Mutations in a nanobody designed against a bacterial cyclase

Target cyclase (possibly a single domain): MDLMITAHIKSSYEEWKGLFDADAGPRGDLCDEARTMVGKVDERTAIIALFDVDMAALGQRLNDPEFQKMTEPYVDHHDVYTIEPMAPPG

Starting nanobody (both chains numbered sequentially): EVQLVESGGGLVQPGGSLRLSCTASGMISSNFFMGWYRQAPGNQRELAATILNPSFKIYADSVKGRFTISRDKNTVYLQMNSLKPEDTAVYYCHLEDLLGDGSSEDYWGQGTQVTVSS

Predicted complex (target, then binder):
């Protein structure tokens, strides 16, 4: 499943980005990390695209108490929706 | 054994609203996604919305801003506003129980028809 995520950040963007980048190894077990995209909207908002997400593994990580402790200082909440590839032109 | 009981489907005009509900019974872990998939004739079943917890909800892009998912214990609700003919489908309650060993178990409701037509 491919996901678009808006992260609502409560730290600085740079602090959040550091945490996000450090998590690339474990995130690679959940999705195709080579395709992961991150964009800065402002100091409190990032947009993330994750591809080929394993939903069961994602849910287990999100509810892992150690993961929740690690992310709590940096993220207030996420808005998440599915994305699909655009149909090819013509 | 887990059972899902759905209600709330029906026929509405474009721009109308419906509220779906689904209650899960049986042995379920404390860690599960619960929500709704939908299937229109000739199409594959697709996610409409699912909720893991109040801080983590996922919507299909096609329903963003129009549908709102919520959960009270083992009951999930889907508030569907501004309905379009494209929302016409059978809506299936879905529960993915996330087991402690890294595996999961999927459960499906019987489906409820939602028809948006003038």
């Amino acid at each position: 499943m491919d996901l678009m995520i808006t992260a609502h950040i409560k730290s600085s963007y740079e602090e959040w980005k550091g945490l996000f980048d450090a998590d690339a190894g474990p995130r690679g077990d959940l999705c195709d990390e080579a395709r992961t995209m991150v964009g800065k909207v402002d100091e409190r908002t990032a947009i993330i695209a994750l591809f080929d997400v394993d939903m069961a593994a994602l849910g287990q990580r999100l509810n892992d108490p150690e993961f929740q402790k690690m992310t709590e200082p940096y993220v207030d909440h996420h808005d998440v929706y599915t994305i699909e590839p655009m149909a090819p032109p013509g | 054994e887990v059972q899902l009981v759905e209600s709330g489907g029906g026929l509405v005009q474009p721009g109308g609203s419906l509220r779906l509900s689904c209650t899960a019974s049986g042995m379920i872990s404390s860690n599960f996604f619960m929500g709704w998939y939908r299937q229109a004739p000739g199409n594959q079943r697709e996610l409409a919305a699912t909720i893991l917890n109040p801080s983590f909800k996922i919507y299909a892009d096609s329903v963003k801003g129009r549908f709102t998912i919520s959960r009270d214990k083992n009951t999930v609700y889907l508030q569907m506003n501004s309905l379009k003919p494209e929302d016409t489908a059978v809506y299936y309650c879905h529960l993915e129980d996330l087991l402690g060993d890294g595996s999961s178990e999927d459960y499906w409701g019987q489906g409820t028809q939602v028809t948006v037509s003038s």

All structures and effects described here are unverified predictions from a structural model, not measurements.

In round 1, S55D/F56L in CDR2 was predicted to leave complex formation essentially unaffected. Binder S55 had only grazed target H78, and aspartate found no steady partner. Leucine at binder position 56 kept target L62 and V80 but lost target L58, while binder I58 lost target M55. The starting design remained the template.

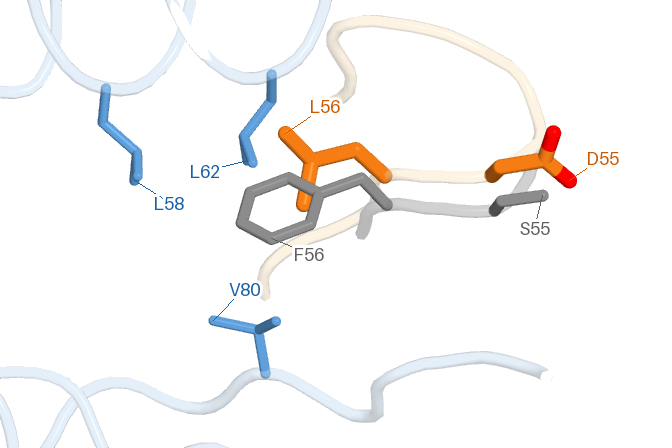
S55D/F56L with target L58, L62 and V80; old side chains are gray, new ones orange and target residues blue. Dashes in these pictures mark polar contacts in a single prediction; the text counts only contacts that most of the models share.

In round 2, the F56T/E96L mutant was expected to bind more avidly than the template. In CDR2, threonine retained only the contact with target L62. In CDR3, leucine packed against target M55 and A56, a nonpolar helical patch that glutamate had hardly reached. A hydrogen bond to target Q60 was lost at binder S103 and gained at binder N31. The pair could not be separated here, and both were carried into the new template.

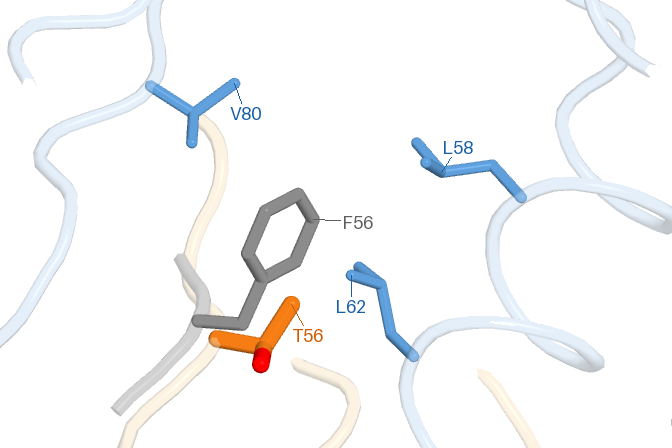
F56T with target L58, L62 and V80.

Round 3 introduced Y59K/L98S, which was modelled as strongly destabilizing for binding. In CDR2, binder Y59 had formed backbone hydrogen bonds with target V80 and T82 and rested against Y81. In CDR3, binder L98 had covered target A56, G59 and Q60. The mutant could not be docked reliably, perhaps because two hydrophobic side chains became polar at once. It was discarded.

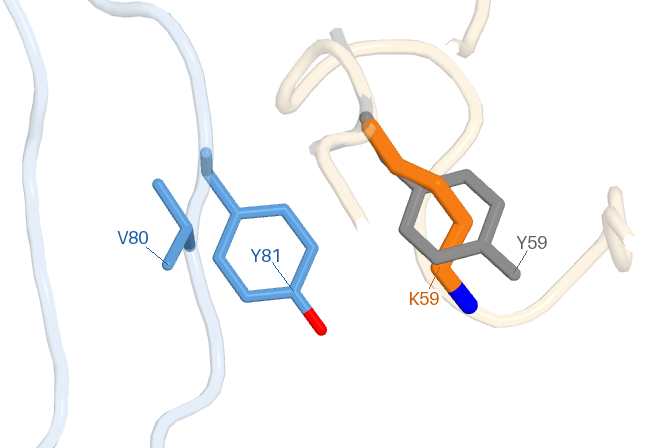
Y59K, laid onto the template's pose, with target V80 and Y81.

In round 4, N31S in CDR1 was predicted to favor complex formation. Asparagine had hydrogen-bonded to target Q60 and N63 and packed against the latter, whereas the shorter serine kept only the bond to N63. This loss of contacts did not explain the gain. N31S joined the template.

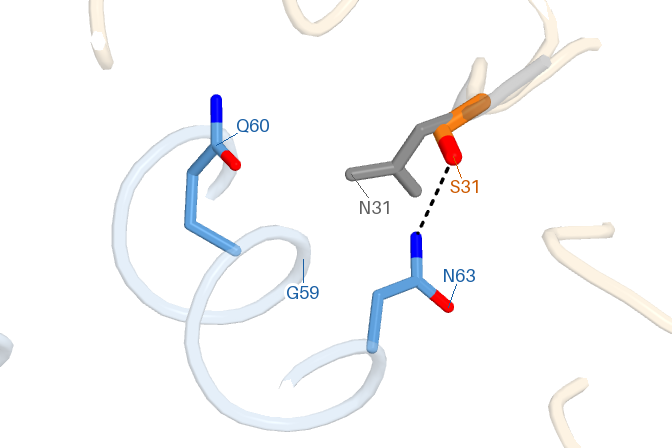
N31S with target G59, Q60 and N63.

In round 5, the L96E revertant was expected to bind less avidly than the template. Packing against target M55 and A56 largely disappeared, although binder L98 regained contact with target Q60. A carboxylate probably suited this nonpolar patch poorly, supporting a contribution from leucine in round 2. L96 was retained.

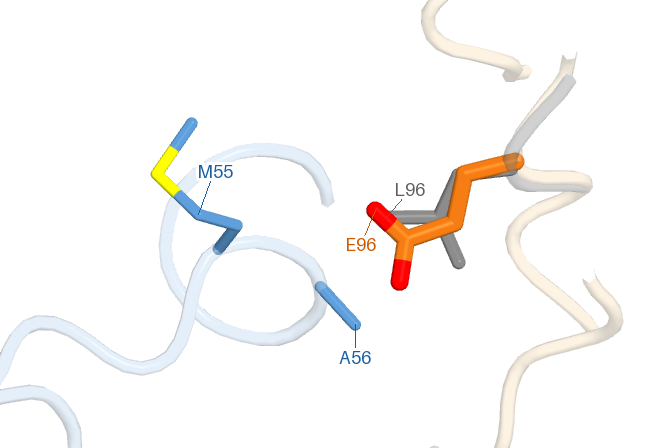
L96E with target M55 and A56.

Round 6 tested L98F, computed to be strongly destabilizing for the complex. Phenylalanine preserved leucine's contacts with target A56 and G59 and added Q60, so the contacts alone did not account for the penalty. A rigid ring may have fitted poorly so close to the helix. The template was unchanged.

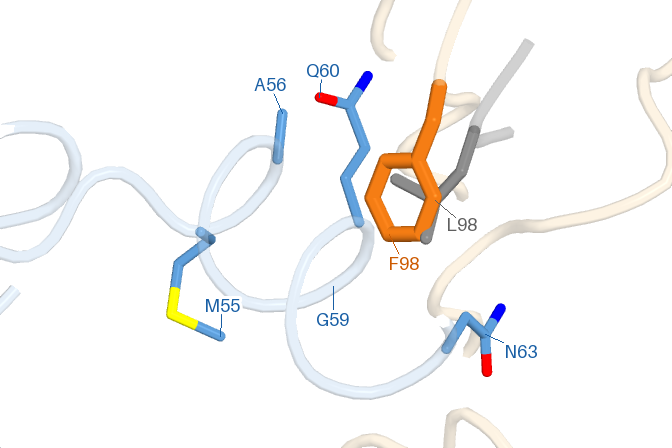
L98F with target M55, A56, G59, Q60 and N63.

In round 7, F33V/Y59T was predicted to disfavor complex formation strongly, and the pose shifted. In CDR1, binder F33 had lain on target M55 and G59, but valine merely brushed target M37. Binder T59 lacked the backbone bonds to the target strand, and binder S31, L47 and L96 also lost contacts. Either smaller side chain could have been responsible, and neither was kept.

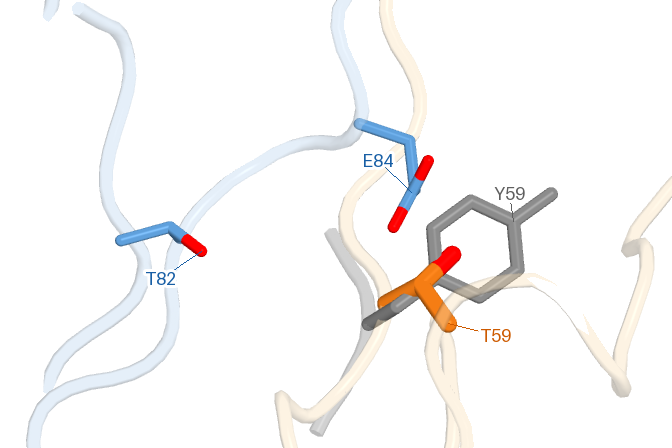
Y59T, with the old binder laid onto the new pose, beside target T82 and E84.

In round 8, the CDR2 mutant K57Y was expected to bind far less avidly than the template. Both lysine and tyrosine only skimmed target V80, suggesting an indirect effect. Binder L52 gained contacts along the target helix, while binder S31 lost its bond to target N63 and binder L96 lost target M55. K57 stayed.

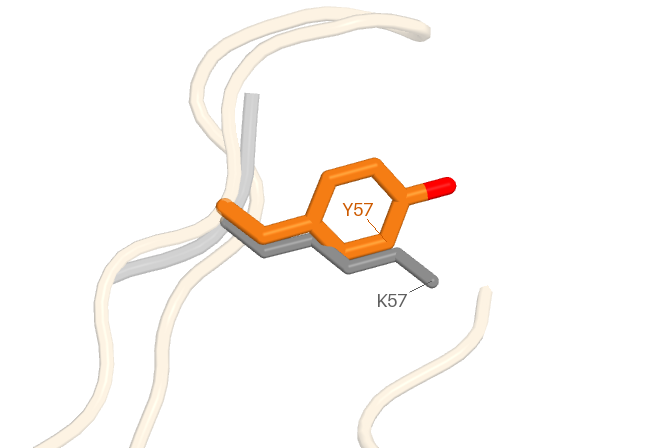
K57Y, with no target residue close enough to be drawn.

Round 9 combined N53Q in CDR2 with L98Q, and the pair was modelled as severely destabilizing for binding. The nanobody adopted a different pose. Binder position 53 lost its marginal contact with target N63, and binder Q98 lay against target M37 instead of A56 and G59. A polar group at position 98 may have weakened the hold on the helix, but its effect was not isolated. Both mutations were dropped.

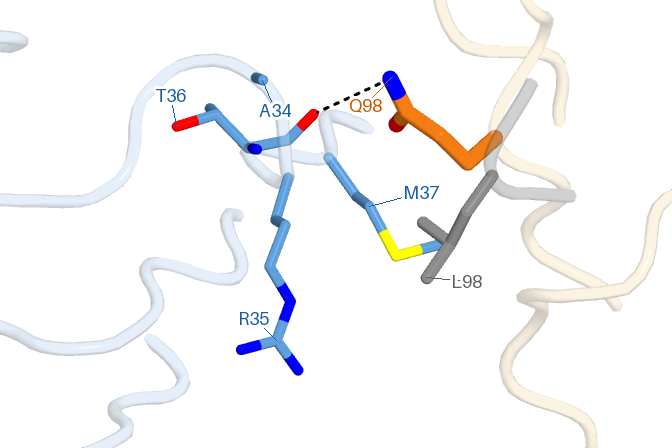
L98Q, with the old binder laid onto the new pose, beside target A34, R35, T36 and M37.

In round 10, N53T/L99Q was predicted to disfavor complex formation markedly. Threonine packed against target L62, but in CDR3 the backbone bond from binder position 99 to target Q60 disappeared. Binder L52 and T56 gained helix contacts, while binder S31 again lost target N63 and binder L96 lost target M55. As in round 8, added CDR2 contacts apparently failed to compensate. The template stood.

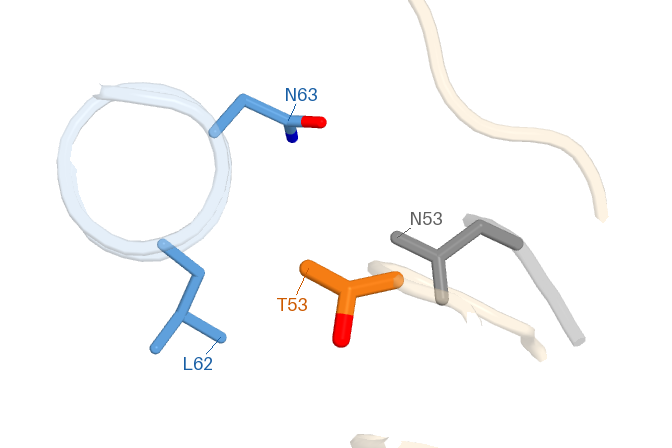
N53T with target L62 and N63.

In round 11, the Y59L mutant was expected to bind about as well as the template. Leucine maintained both the backbone bonds to target V80 and T82 and the packing against target Y81. An aromatic ring therefore seemed dispensable, although with no gain the template kept its tyrosine.

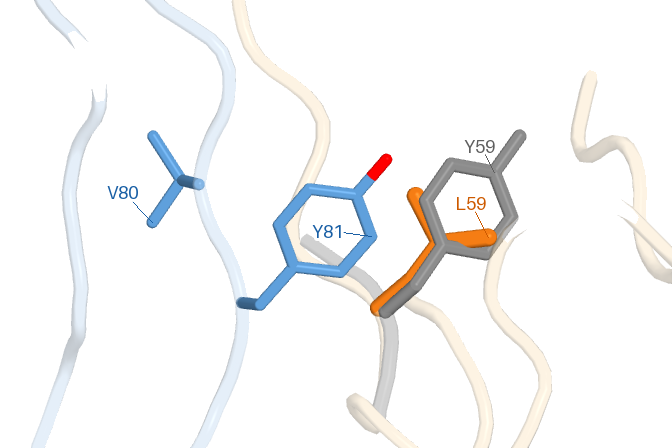
Y59L with target V80 and Y81.

Round 12 introduced L99G, computed to be destabilizing for binding. Glycine made no lasting target contact, and the backbone bond to target Q60 passed to binder L98. Because L99 had bonded through its main chain, its side chain may have served to shape CDR3, which flexible glycine would do poorly. L99 was kept.

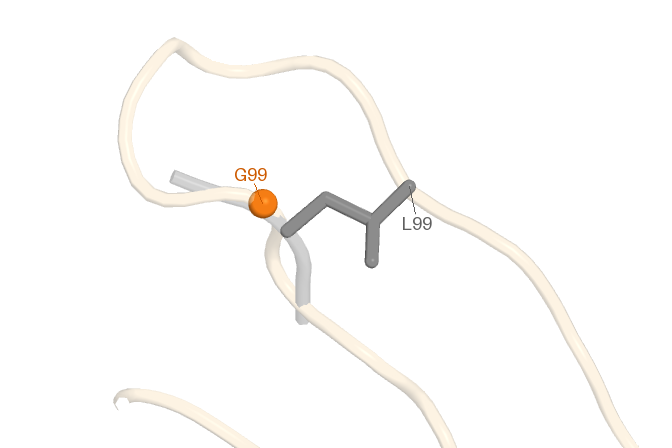
L99G, with no target residue close enough to be drawn.

In round 13, I58L in CDR2 was predicted to disfavor complex formation sharply. Isoleucine had bridged target M55 in the helix and V80 in the strand. Leucine kept V80 but exchanged M55 for target L3. As the two side chains are isomers, branching rather than size probably mattered. The template retained isoleucine.

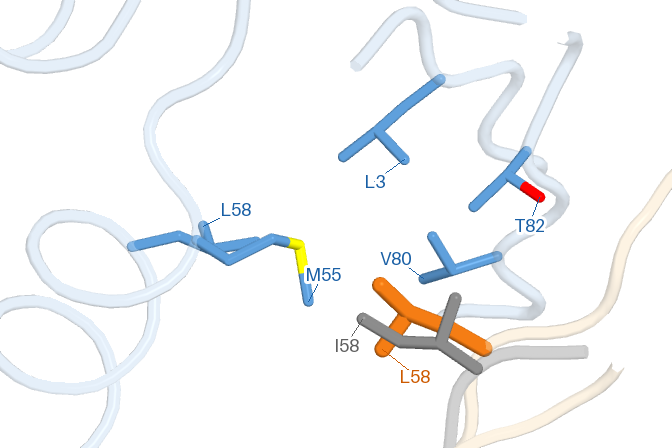
I58L with target L3, M55, L58, V80 and T82.

In round 14, the Y59V mutant was expected to bind less avidly than the template. The backbone bonds to target V80 and T82 and the contact with Y81 persisted, but framework residue L47 of the binder lost target M1. Valine may have covered the site less fully than the longer leucine or tyrosine. It was not adopted.

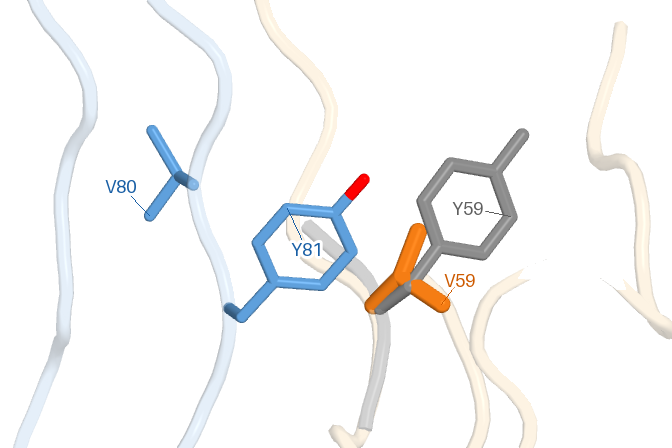
Y59V with target V80 and Y81.

Round 15 tested L98M, which was modelled as destabilizing for binding. Methionine contacted target A56 and G59 and extended to Q60, while binder L99 lost its backbone bond to that residue. As with phenylalanine, the extra reach brought no benefit, suggesting that compact leucine fitted better. L98 remained.

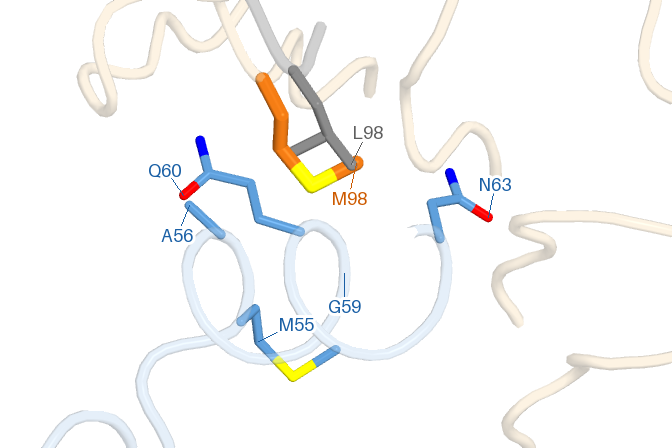
L98M with target M55, A56, G59, Q60 and N63.

In round 16, F33W was predicted to favor complex formation. Tryptophan retained phenylalanine's contacts with target M55 and G59, added target L58 and L62, and hydrogen-bonded to the backbone of M55. Binder I58 also gained target L3. The indole probably suited this site because it offered both a broad nonpolar face and an NH donor. F33W entered the template.

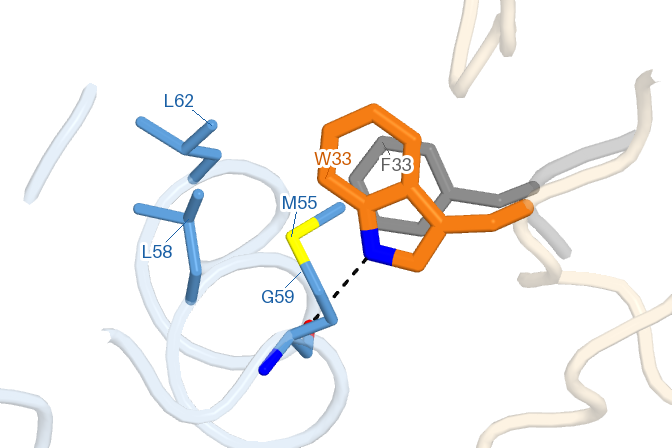
F33W with target M55, L58, G59 and L62.

In round 17, the T56F revertant was expected to bind much as the template did. Threonine had by then only grazed target L62, whereas phenylalanine packed against it and target H78. Binder L47 lost target T82. This indifference suggested that E96L had driven the gain in round 2, although the background had since changed. T56 was retained.

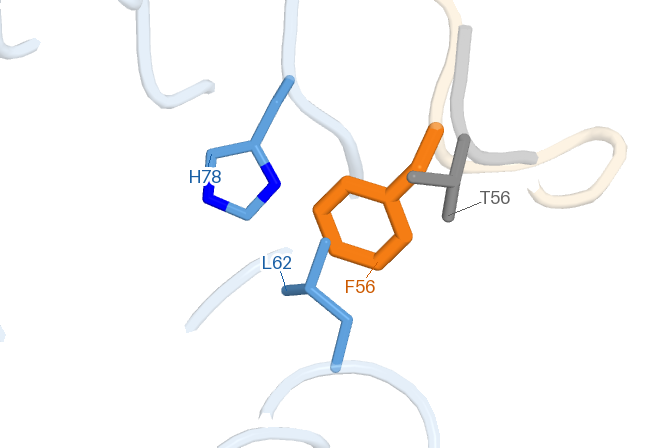
T56F with target L62 and H78.

The best design was thus the round 16 template, carrying N31S/F33W/F56T/E96L. It had a confidently modelled interface and was predicted to bind far better than the starting nanobody.

Final nanobody: EVQLVESGGGLVQPGGSLRLSCTASGMISSSFWMGWYRQAPGNQRELAATILNPSTKIYADSVKGRFTISRDKNTVYLQMNSLKPEDTAVYYCHLLDLLGDGSSEDYWGQGTQVTVSS

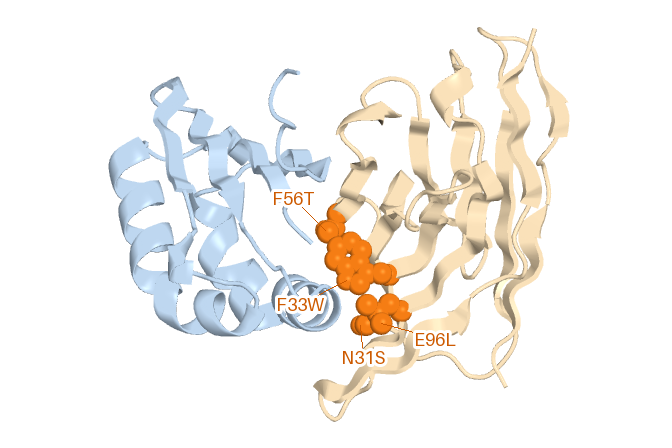
The final complex, with the target pale blue, the binder pale orange and side chains differing from the start as orange spheres.

Overall, the predictions favored well-fitted hydrophobic cover of the target helix from M55 to N63, together with backbone pairing to the strand at V80 and T82. On the binder, this meant tryptophan at position 33, isoleucine at 58 and leucine at 96 around target M55, with L52 and L98 further covering the helix. Tyrosine or leucine served at binder position 59, against target Y81. At the helix's polar residues, the model preferred binder S31 bonded to target N63 and binder L99 bonded through its backbone to target Q60. Binder position 56 was tolerant, and the possible repulsion between binder E46 and target E84 went untested.

The predictions argued against glutamate at binder position 96, phenylalanine or methionine at 98, glycine at 99, tyrosine at 57, leucine at 58 and valine at 59. Polar replacements at 59, 98 and 99 also fared badly, though only in double mutants. Additional contacts were no reliable guide, particularly when they displaced those of binder S31, L96 or L99.